# A two-helix minibinder on the DUF2441 domain protein

## The starting design and how it sits

The target is a DUF2441 domain-containing protein from an unclassified Rhizobium, and the sequence used may be one domain of a longer chain. The binder is a 67-residue minibinder.

Target sequence: MITMSETLFHFAPTKLGPGSIIEPGNWGRILKRYNTVNNNGWIIARELLFEGVRTHMFPDKPSRLSSSFAFRTKVEADRYQQANDGNLLNVLHEVEIADRALPQHEGRLRHLDWPEQGVPFLDPTRLKAMQYWQGIGNGDAEIVTASPLRILRAL

Starting design: SEKRKKATADYIRLQKEFLRDHFSPADRGSPSYQLVAAVAEAMAELMVELGIFSSSEELREYARENV

Predicted complex (target, then binder):
Amino acid sequence: MITMSETLFHFAPTKLGPGSIIEPGNWGRILKRYNTVNNNGWIIARELLFEGVRTHMFPDKPSRLSSSFAFRTKVEADRYQQANDGNLLNVLHEVEIADRALPQHEGRLRHLDWPEQGVPFLDPTRLKAMQYWQGIGNGDAEIVTASPLRILRAL
Amino acid sequence: SEKRKKATADYIRLQKEFLRDHFSPADRGSPSYQLVAAVAEAMAELMVELGIFSSSEELREYARENV
């Protein structure tokens, strides 16, 4: 549970002013724009599998497809940016959860990684989904919440 | 329970939307389609393992009537 005063960190494609609201569900909307020519089919399969496990085994956890995402620390956000070239132009912001009564989850980012080459997809990824929704494991994490995020300031 | 079956109907609707939105009929032989379809089958097996439905046939009939 994120405390009332805890500041979180969020990447946005442009500089946003204090008080701006980031509506949840952006990742789900991005996935809908994927197509068979240029999409990453394993990402679509991963998200469907993660949502299936959540729906049936962890129904109180927020859906990734209708949620907002943030990092608990700036260090974790910076590591994520360095590892993901697509974030090079994004601006990091300090944010807060706008409605803390709505569901939240802290999931370990390592469970989102692609399996090693030559490893079957389904069983290892199902295990990763279980661990992600259980909130166990080591390493950097993401905060997933059904709540909007409120911009505190751009960094 | 009826709450769990409703959640299943919502999820199956999502599966159908993903398959429809990301793949044309011509794409059904593709590795990407087959992977997504395999996930859908694996989740159906999970629903039976969890006892939400007594069999895959019961699940299919429920989906046909409610999705």

Every structure and every binding effect on this page was computed, and nothing was measured.

The starting design laid two helices on the target. Helix 1 used Thr8, Tyr11, Leu14, Gln15, Phe18 and His22 to run along the target's Leu48, Glu51 and His56 towards a loop around Tyr34. Helix 2 placed Leu35, Val36, Val39, Ala42, Met43, Leu46, Met47 and Leu50 over a greasy stretch that included the target's Trp42, Ala45, Leu49, Met57, Phe121 and Leu122. Two features stood at the edges: the binder's Glu49 formed a salt bridge with the target's Arg126, and the loop residue Asp27 rested against the target's Thr36.

Each variant below was compared with the parent sequence, meaning the best design up to that point. A variant replaced the parent only if it was predicted to bind better.

## The His56 and Leu48 face

F18A and L50A were made together, one on each helix. The pair was predicted to bind far worse than the parent sequence. Phe18 had lain against the target's Ile44 and Leu48, and Leu50 against its His56. With both cut back to alanine, the model no longer settled on a dependable placement, so there were no new contacts to compare. A likely reason is the loss of greasy surface at two places at once, though the pair cannot show which change mattered more.

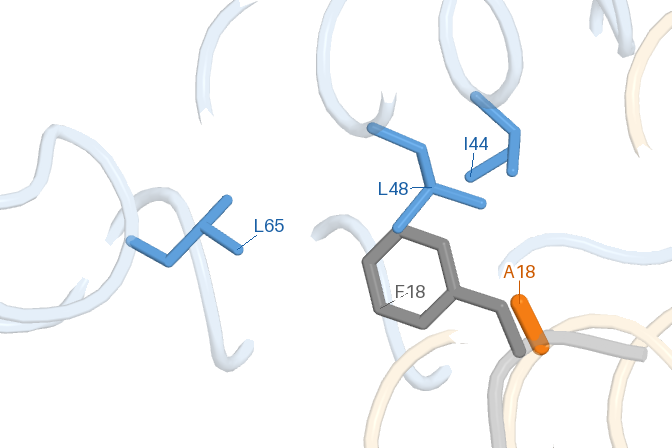
Close-up of F18A, with the old side chain in gray, the new one in orange and the target's Ile44, Leu48 and Leu65 in blue. The close-ups each come from a single predicted structure, whose polar contacts are dashed; only those that persist from model to model count as bonds in the text.

The next variant joined T8A on helix 1 with M43E on helix 2. It was predicted to destabilize the complex. Thr8 had hydrogen-bonded to the target's His56, and alanine kept only a glancing touch there. Met43 had rested on the target's Gly52 and Val53; Glu43 moved to Leu49 and formed a salt bridge with Arg126. Tyr11 also lost its contact with His56, and Leu46 its contact with Met57. Perhaps the new salt bridge did not repay placing a charge where a greasy side chain had been, but the two changes were not separated.

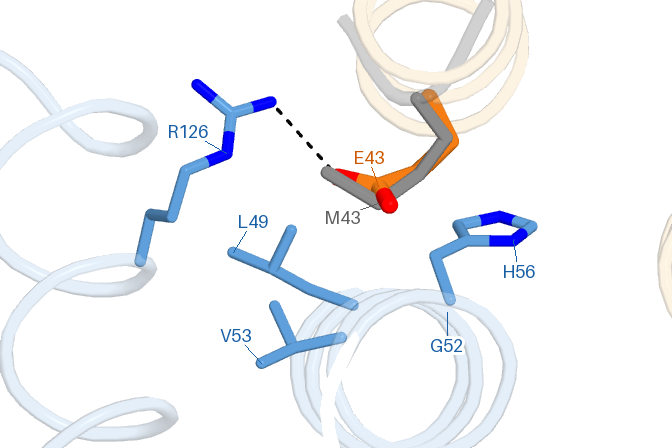
Close-up of M43E with the target's Leu49, Gly52, Val53, His56 and Arg126.

Y11I changed a single residue in the middle of helix 1. Computed binding went down. Tyr11 had done two jobs: its side chain hydrogen-bonded to the backbone of the target's Leu48, and its ring lay against Leu48, Glu51, Gly52 and His56. Ile11 kept only Glu51 and Gly52. Some contacts formed elsewhere, including one from the binder's Ala7 to His56, while Leu50 and Ile52 both lost theirs to that residue. The probable cause is that isoleucine has no polar group to replace tyrosine's hydrogen bond, and less surface to offer.

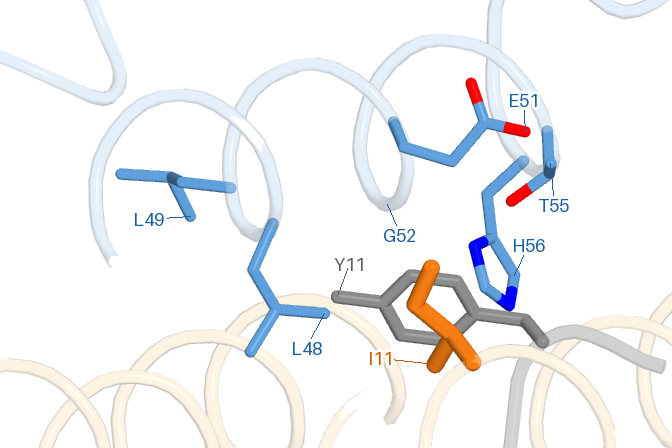
Close-up of Y11I with the target's Leu48, Leu49, Glu51, Gly52, Thr55 and His56.

## Met43 and Met47 on helix 2

M43L swapped one greasy side chain for another. The variant was predicted to bind far worse. Met43 had touched the target's Gly52 and Val53, whereas Leu43 touched Leu49 and Gly52. Both residues are hydrophobic and the contact lists are much alike, so the contacts do not account for so large a drop. The difference in shape between a long, flexible methionine and a branched leucine may matter, but that is only a guess.

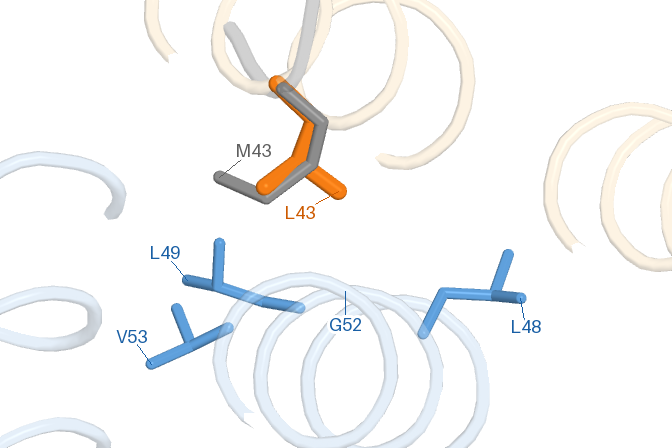
Close-up of M43L with the target's Leu48, Leu49, Gly52 and Val53.

M47N put a polar side chain one turn further along the same helix. Computed binding stayed about level, and the parent sequence was kept. Met47 had rested against the target's His56. Asn47 still did, and added a hydrogen bond to it, while the neighboring Met43 picked up a contact with Leu49. The new hydrogen bond may simply have offset the loss of methionine's greasy surface.

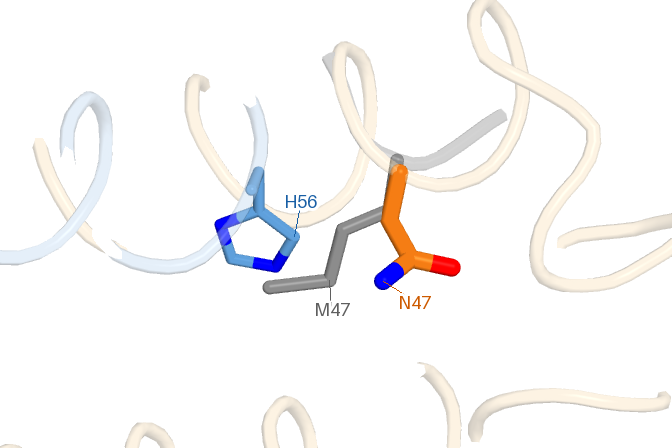
Close-up of M47N with the target's His56.

M47H tested the same position with a ring. This variant was predicted to destabilize the complex severely. On paper His47 did just what Asn47 had done, hydrogen-bonding to the target's His56 and lying against it. The listed contacts therefore give no reason for the gap between the two. What they do show is that a hydrogen bond to His56 was no guarantee of better predicted binding.

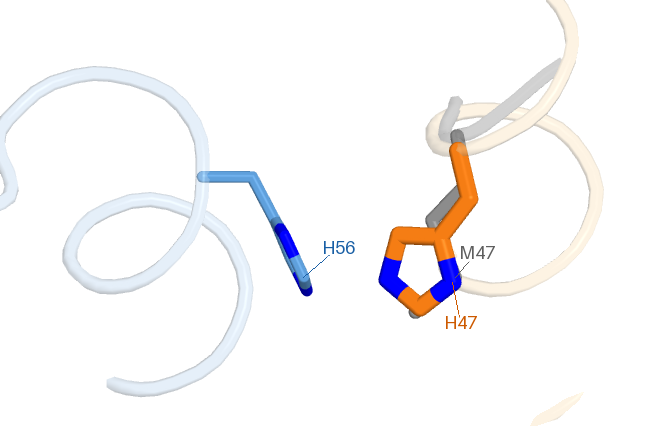
Close-up of M47H with the target's His56.

## Helix 2 from Leu35 to Leu50

L35P and L46Y changed both ends of the helix 2 contact surface. Together they were predicted to diminish binding. Leu35 had sat among the target's Trp42, Ala45 and Phe121; Pro35 touched only Gly41 and Trp42. Leu46 had lain on Met57, and Tyr46 turned to Arg126 instead. On helix 1, His22 lost its contacts with Tyr34 and Ile44. Proline fits poorly within a helix, which may have contributed, but the share owed to each change is unknown.

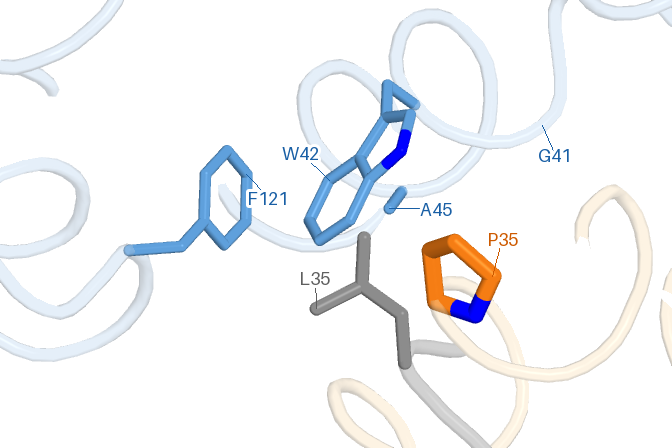
Close-up of L35P with the target's Gly41, Trp42, Ala45 and Phe121.

A42I enlarged a small residue midway along helix 2. No real change in binding was predicted. Ala42 had rested against the target's Leu122, and Ile42 did the same, with no other contact gained or lost. The extra bulk was evidently tolerated in the model, but it found nothing new to hold.

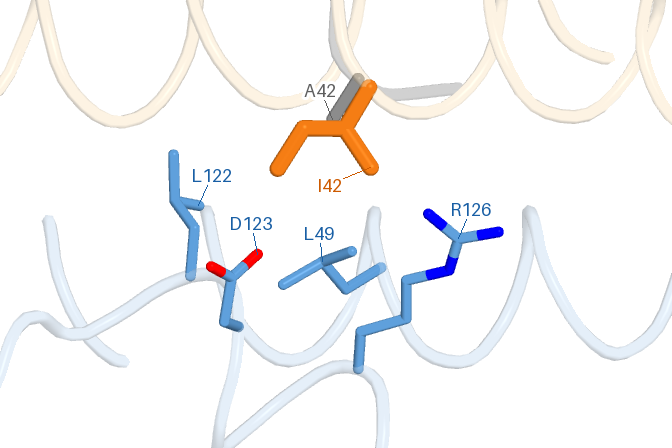
Close-up of A42I with the target's Leu49, Leu122, Asp123 and Arg126.

L46D and M47Q altered two neighbors on helix 2. Computed binding went down by a large margin. Asp46 gave up Leu46's contact with the target's Met57 and formed a salt bridge with Arg126. Gln47 stayed against His56 and added a hydrogen bond to it, while the binder's Thr8 lost its own hydrogen bond to that residue. The new polar contacts perhaps failed to make up for greasy surface lost beside Met57. Since the changes came as a pair, neither can be blamed alone.

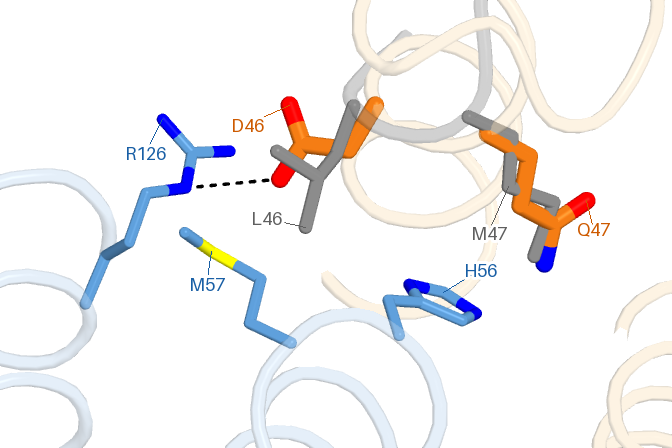
Close-up of L46D and M47Q with the target's His56, Met57 and Arg126.

L50E placed a negative charge near the end of helix 2. On its own, this change was predicted to make the complex less stable. Leu50 had rested against the target's His56; Glu50 left that residue and lay against Met57, while Leu46 lost its contact with Met57. The likely problem is polarity, because a charged group gains little from lying on a greasy side chain such as methionine.

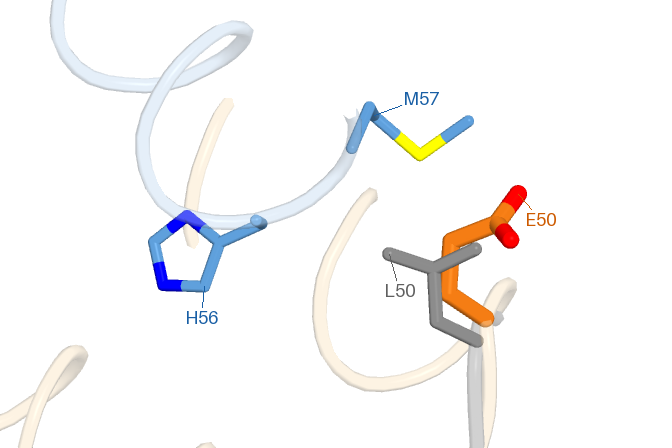
Close-up of L50E with the target's His56 and Met57.

L35M exchanged leucine for a longer, more flexible side chain at the start of helix 2. The variant was predicted to bind better, and it became the new parent sequence. Leu35 had touched the target's Trp42, Ala45 and Phe121, and Met35 touched the same three. The contacts thus do not explain the gain. Methionine's flexibility may have let it fit this greasy pocket slightly differently.

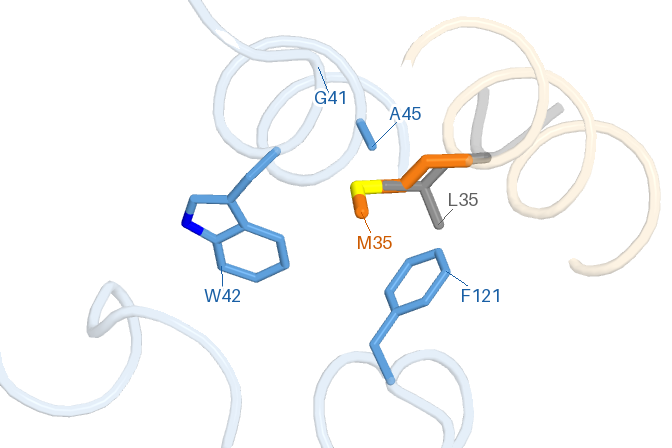
Close-up of L35M with the target's Gly41, Trp42, Ala45 and Phe121.

## Helix 1 and the loop that follows it

R4Q removed a positive charge near the start of helix 1, now in the parent carrying Met35. Predicted binding hardly moved, so the parent was unchanged. Arg4 had made only fleeting contact with the target's His56, and Gln4 made no lasting contact at all. With so little at stake in the model, a flat result is unsurprising.

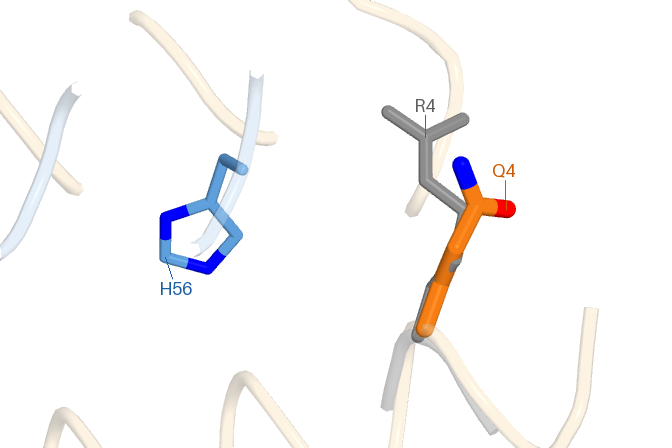
Close-up of R4Q with the target's His56.

F18A and D21W were combined near the far end of helix 1. The pair was predicted to diminish binding greatly. Phe18 had lain on the target's Ile44 and Leu48, while Asp21 had only grazed Lys32. As with the earlier variant that contained F18A, no dependable placement emerged. Losing the large aromatic side chain at 18 is a reasonable suspect, but F18A was again paired with another change, so the tryptophan may share the blame.

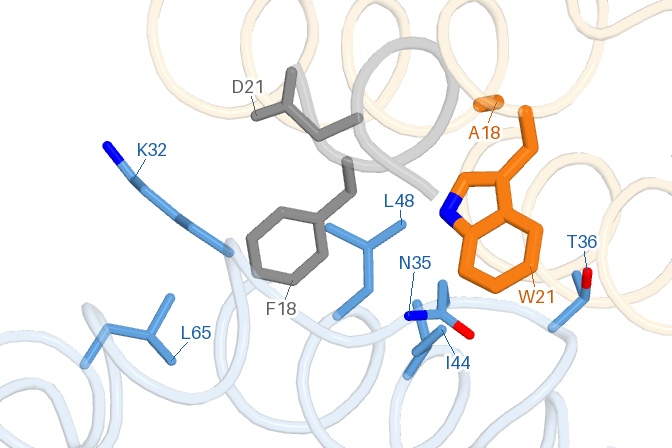
Close-up of F18A and D21W, with the variant laid onto the earlier design's pose, beside the target's Lys32, Asn35, Thr36, Ile44, Leu48 and Leu65.

H22S and S54K came together, the first at the end of helix 1 and the second in the loop after helix 2. The variant was predicted to stabilize the complex, and both changes passed into the parent sequence. His22 had hydrogen-bonded to the backbone of the target's Leu31 and Tyr34, and had rested on Lys32, Tyr34 and Ile44. Ser22 merely brushed this region, yet the binder's Phe18 gained a contact with Lys32. The smaller serine may have left Phe18 more room. Neither Ser54 nor Lys54 held any lasting contact with the target, so the contacts say nothing about what S54K contributed.

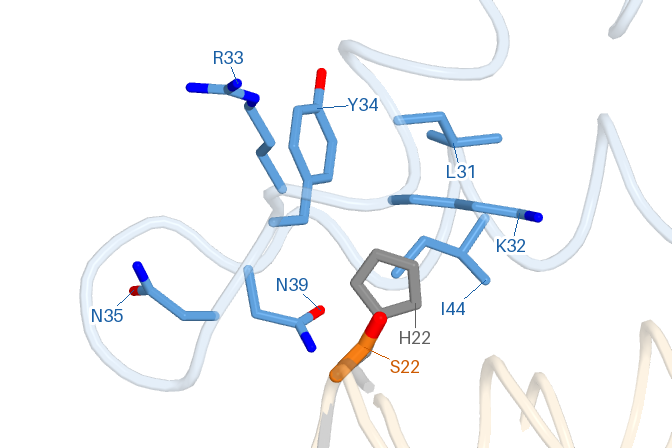
Close-up of H22S with the target's Leu31, Lys32, Arg33, Tyr34, Asn35, Asn39 and Ile44.

S24P stiffened the loop between the helices. It was predicted to bind about as well as the parent, which stayed in place. Ser24 had scarcely met the target's Thr36, and Pro24 met nothing steadily. Nearby, the binder's Asp27 gained a hydrogen bond to Thr36, and Met43 reached Leu49. Neither addition produced a predicted gain, and the contacts do not say why.

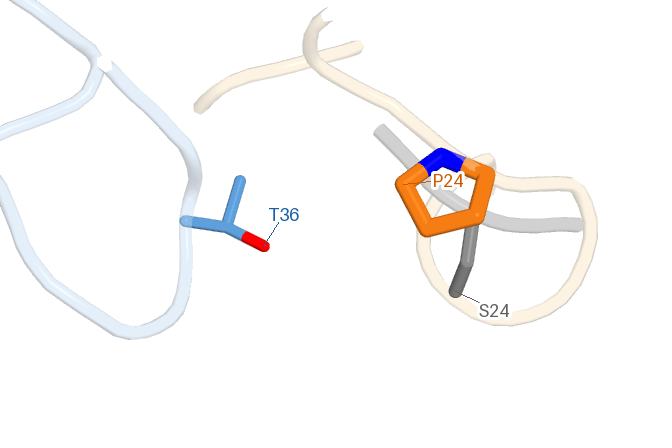
Close-up of S24P with the target's Thr36.

## Both helices together

T8A and M35L were made as a pair, the second restoring the leucine of the starting design. Computed binding went up, and the variant became the parent sequence. Thr8 had hydrogen-bonded to the target's His56, a bond that Ala8 could not make. Met35 had touched Trp42 and Phe121; Leu35 touched both and also Ala45. Leu46 gained a contact with His56, while Val39 lost one with Phe121. Better greasy contact by helix 2 may have outweighed the lost hydrogen bond, though it is not known which change brought the gain.

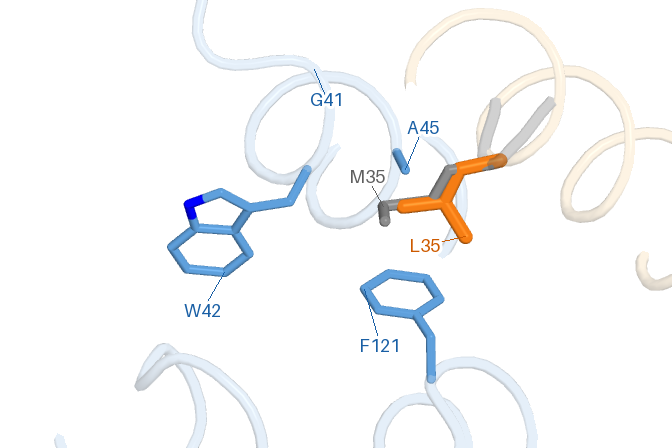
Close-up of M35L with the target's Gly41, Trp42, Ala45 and Phe121.

R4K and A42M paired a like-charged swap on helix 1 with a larger side chain on helix 2. The result was predicted to be neither better nor worse to any real degree. In this parent, Arg4's side chain hydrogen-bonded to the backbone of the target's His56, and Lys4 lost that bond. Met42 kept Ala42's contact with Leu122 and added Leu49 and Arg126. Met43 exchanged Val53 for Leu49. The added surface at 42 may have balanced the loss at 4, or neither may have counted for much.

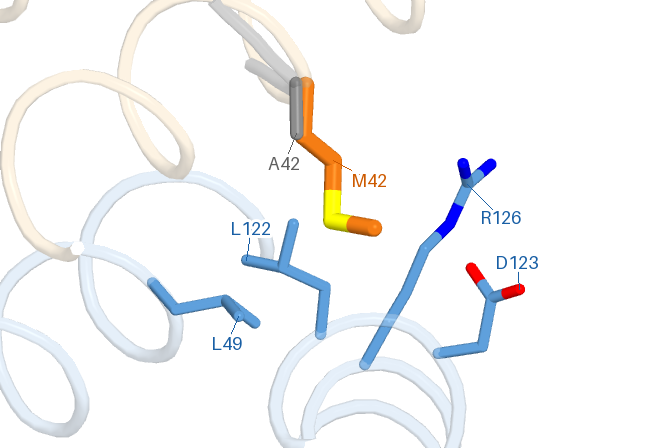
Close-up of A42M with the target's Leu49, Leu122, Asp123 and Arg126.

Y11D and L35Y changed one central residue on each helix. They were predicted to weaken binding. Asp11 hydrogen-bonded to the target's His56 and lay against it, but lost Tyr11's hydrogen bond to the Leu48 backbone and its contacts with Leu48, Glu51 and Gly52. Tyr35 kept Trp42 and lost Ala45 and Phe121. Arg4's hydrogen bond to the His56 backbone disappeared too. Asp11 is smaller than tyrosine and charged, which plausibly hurt, but Tyr35 may have added to the loss.

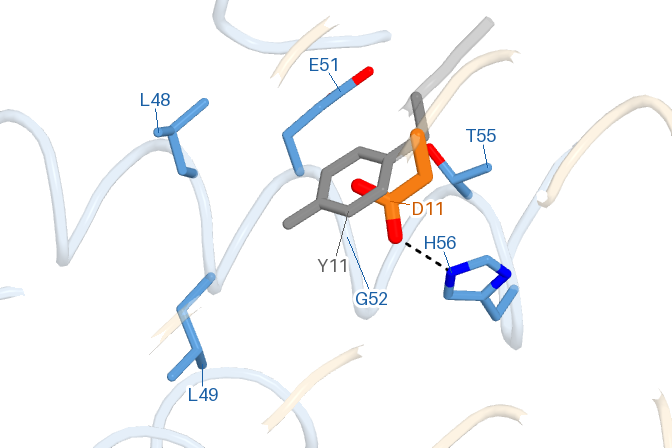
Close-up of Y11D with the target's Leu48, Leu49, Glu51, Gly52, Thr55 and His56.

A8N and S22H put polar side chains at two helix 1 positions, the second bringing back the original histidine. Computed binding fell sharply. Asn8 gained a hydrogen bond to the target's His56 and lay against it. His22 hydrogen-bonded to the backbone of Lys32 and touched Lys32, Arg33 and Tyr34. Against these gains, the binder's Glu17 lost its salt bridge with Lys32, Phe18 lost Leu31, and Arg4 lost its bond to the His56 backbone. The bulkier histidine may have disturbed its neighbors, but Asn8 could also be responsible.

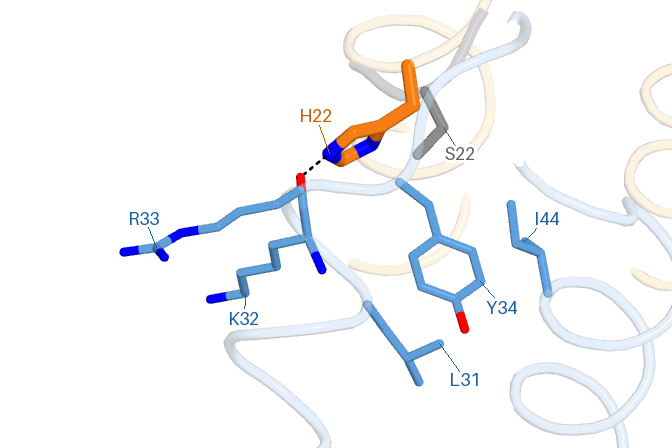
Close-up of S22H with the target's Leu31, Lys32, Arg33, Tyr34 and Ile44.

## The best design

The best design overall was the parent produced by T8A and M35L. Relative to the start it carried T8A, H22S and S54K, with Leu35 back in its original place. It was predicted to bind far better than the starting design, in a confidently modeled pose.

Final design: SEKRKKAAADYIRLQKEFLRDSFSPADRGSPSYQLVAAVAEAMAELMVELGIFKSSEELREYARENV

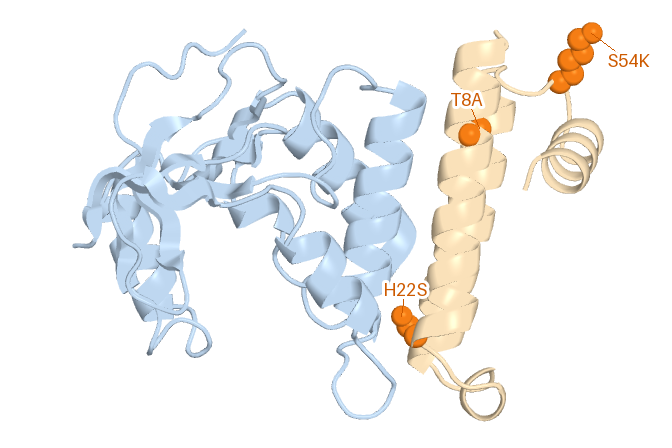
The whole final complex, with the target in pale blue, the binder in pale orange and the side chains that differ from the start as orange spheres.

## What this target wants from a binder

The predictions favor two helices that bring mostly greasy side chains to the target, with a few well-placed polar ones. On helix 1, position 11 wants tyrosine, which can both cover the target's Leu48 to His56 stretch and hydrogen-bond to the Leu48 backbone; isoleucine alone did worse, as did aspartate in a pair. Position 18 appears to want a large aromatic residue against Ile44 and Leu48, although F18A was only ever tried alongside another change. Position 22 seems to prefer a small side chain: serine came with a gain and histidine's return with a large loss, each time in a pair.

On helix 2, position 35 suits leucine or methionine against Trp42 and Phe121, and the evidence does not rank them firmly. Proline and tyrosine there both appeared in weaker pairs. Position 43 favors methionine, and even leucine was costly. Position 50 favors leucine over glutamate, and position 46 probably wants a greasy residue near Met57. Positions 4 and 42 looked tolerant.

The main thing to avoid is trading greasy contact for a polar one simply because a partner is available. New salt bridges to Arg126 came with losses, and new hydrogen bonds to His56 brought no predicted gain at positions 8, 11 or 47. The binder's Glu17 and Glu49, facing Lys32 and Arg126, and Asp27, facing Thr36, look sensible in the final model, but none of them was itself changed, so their worth remains untested.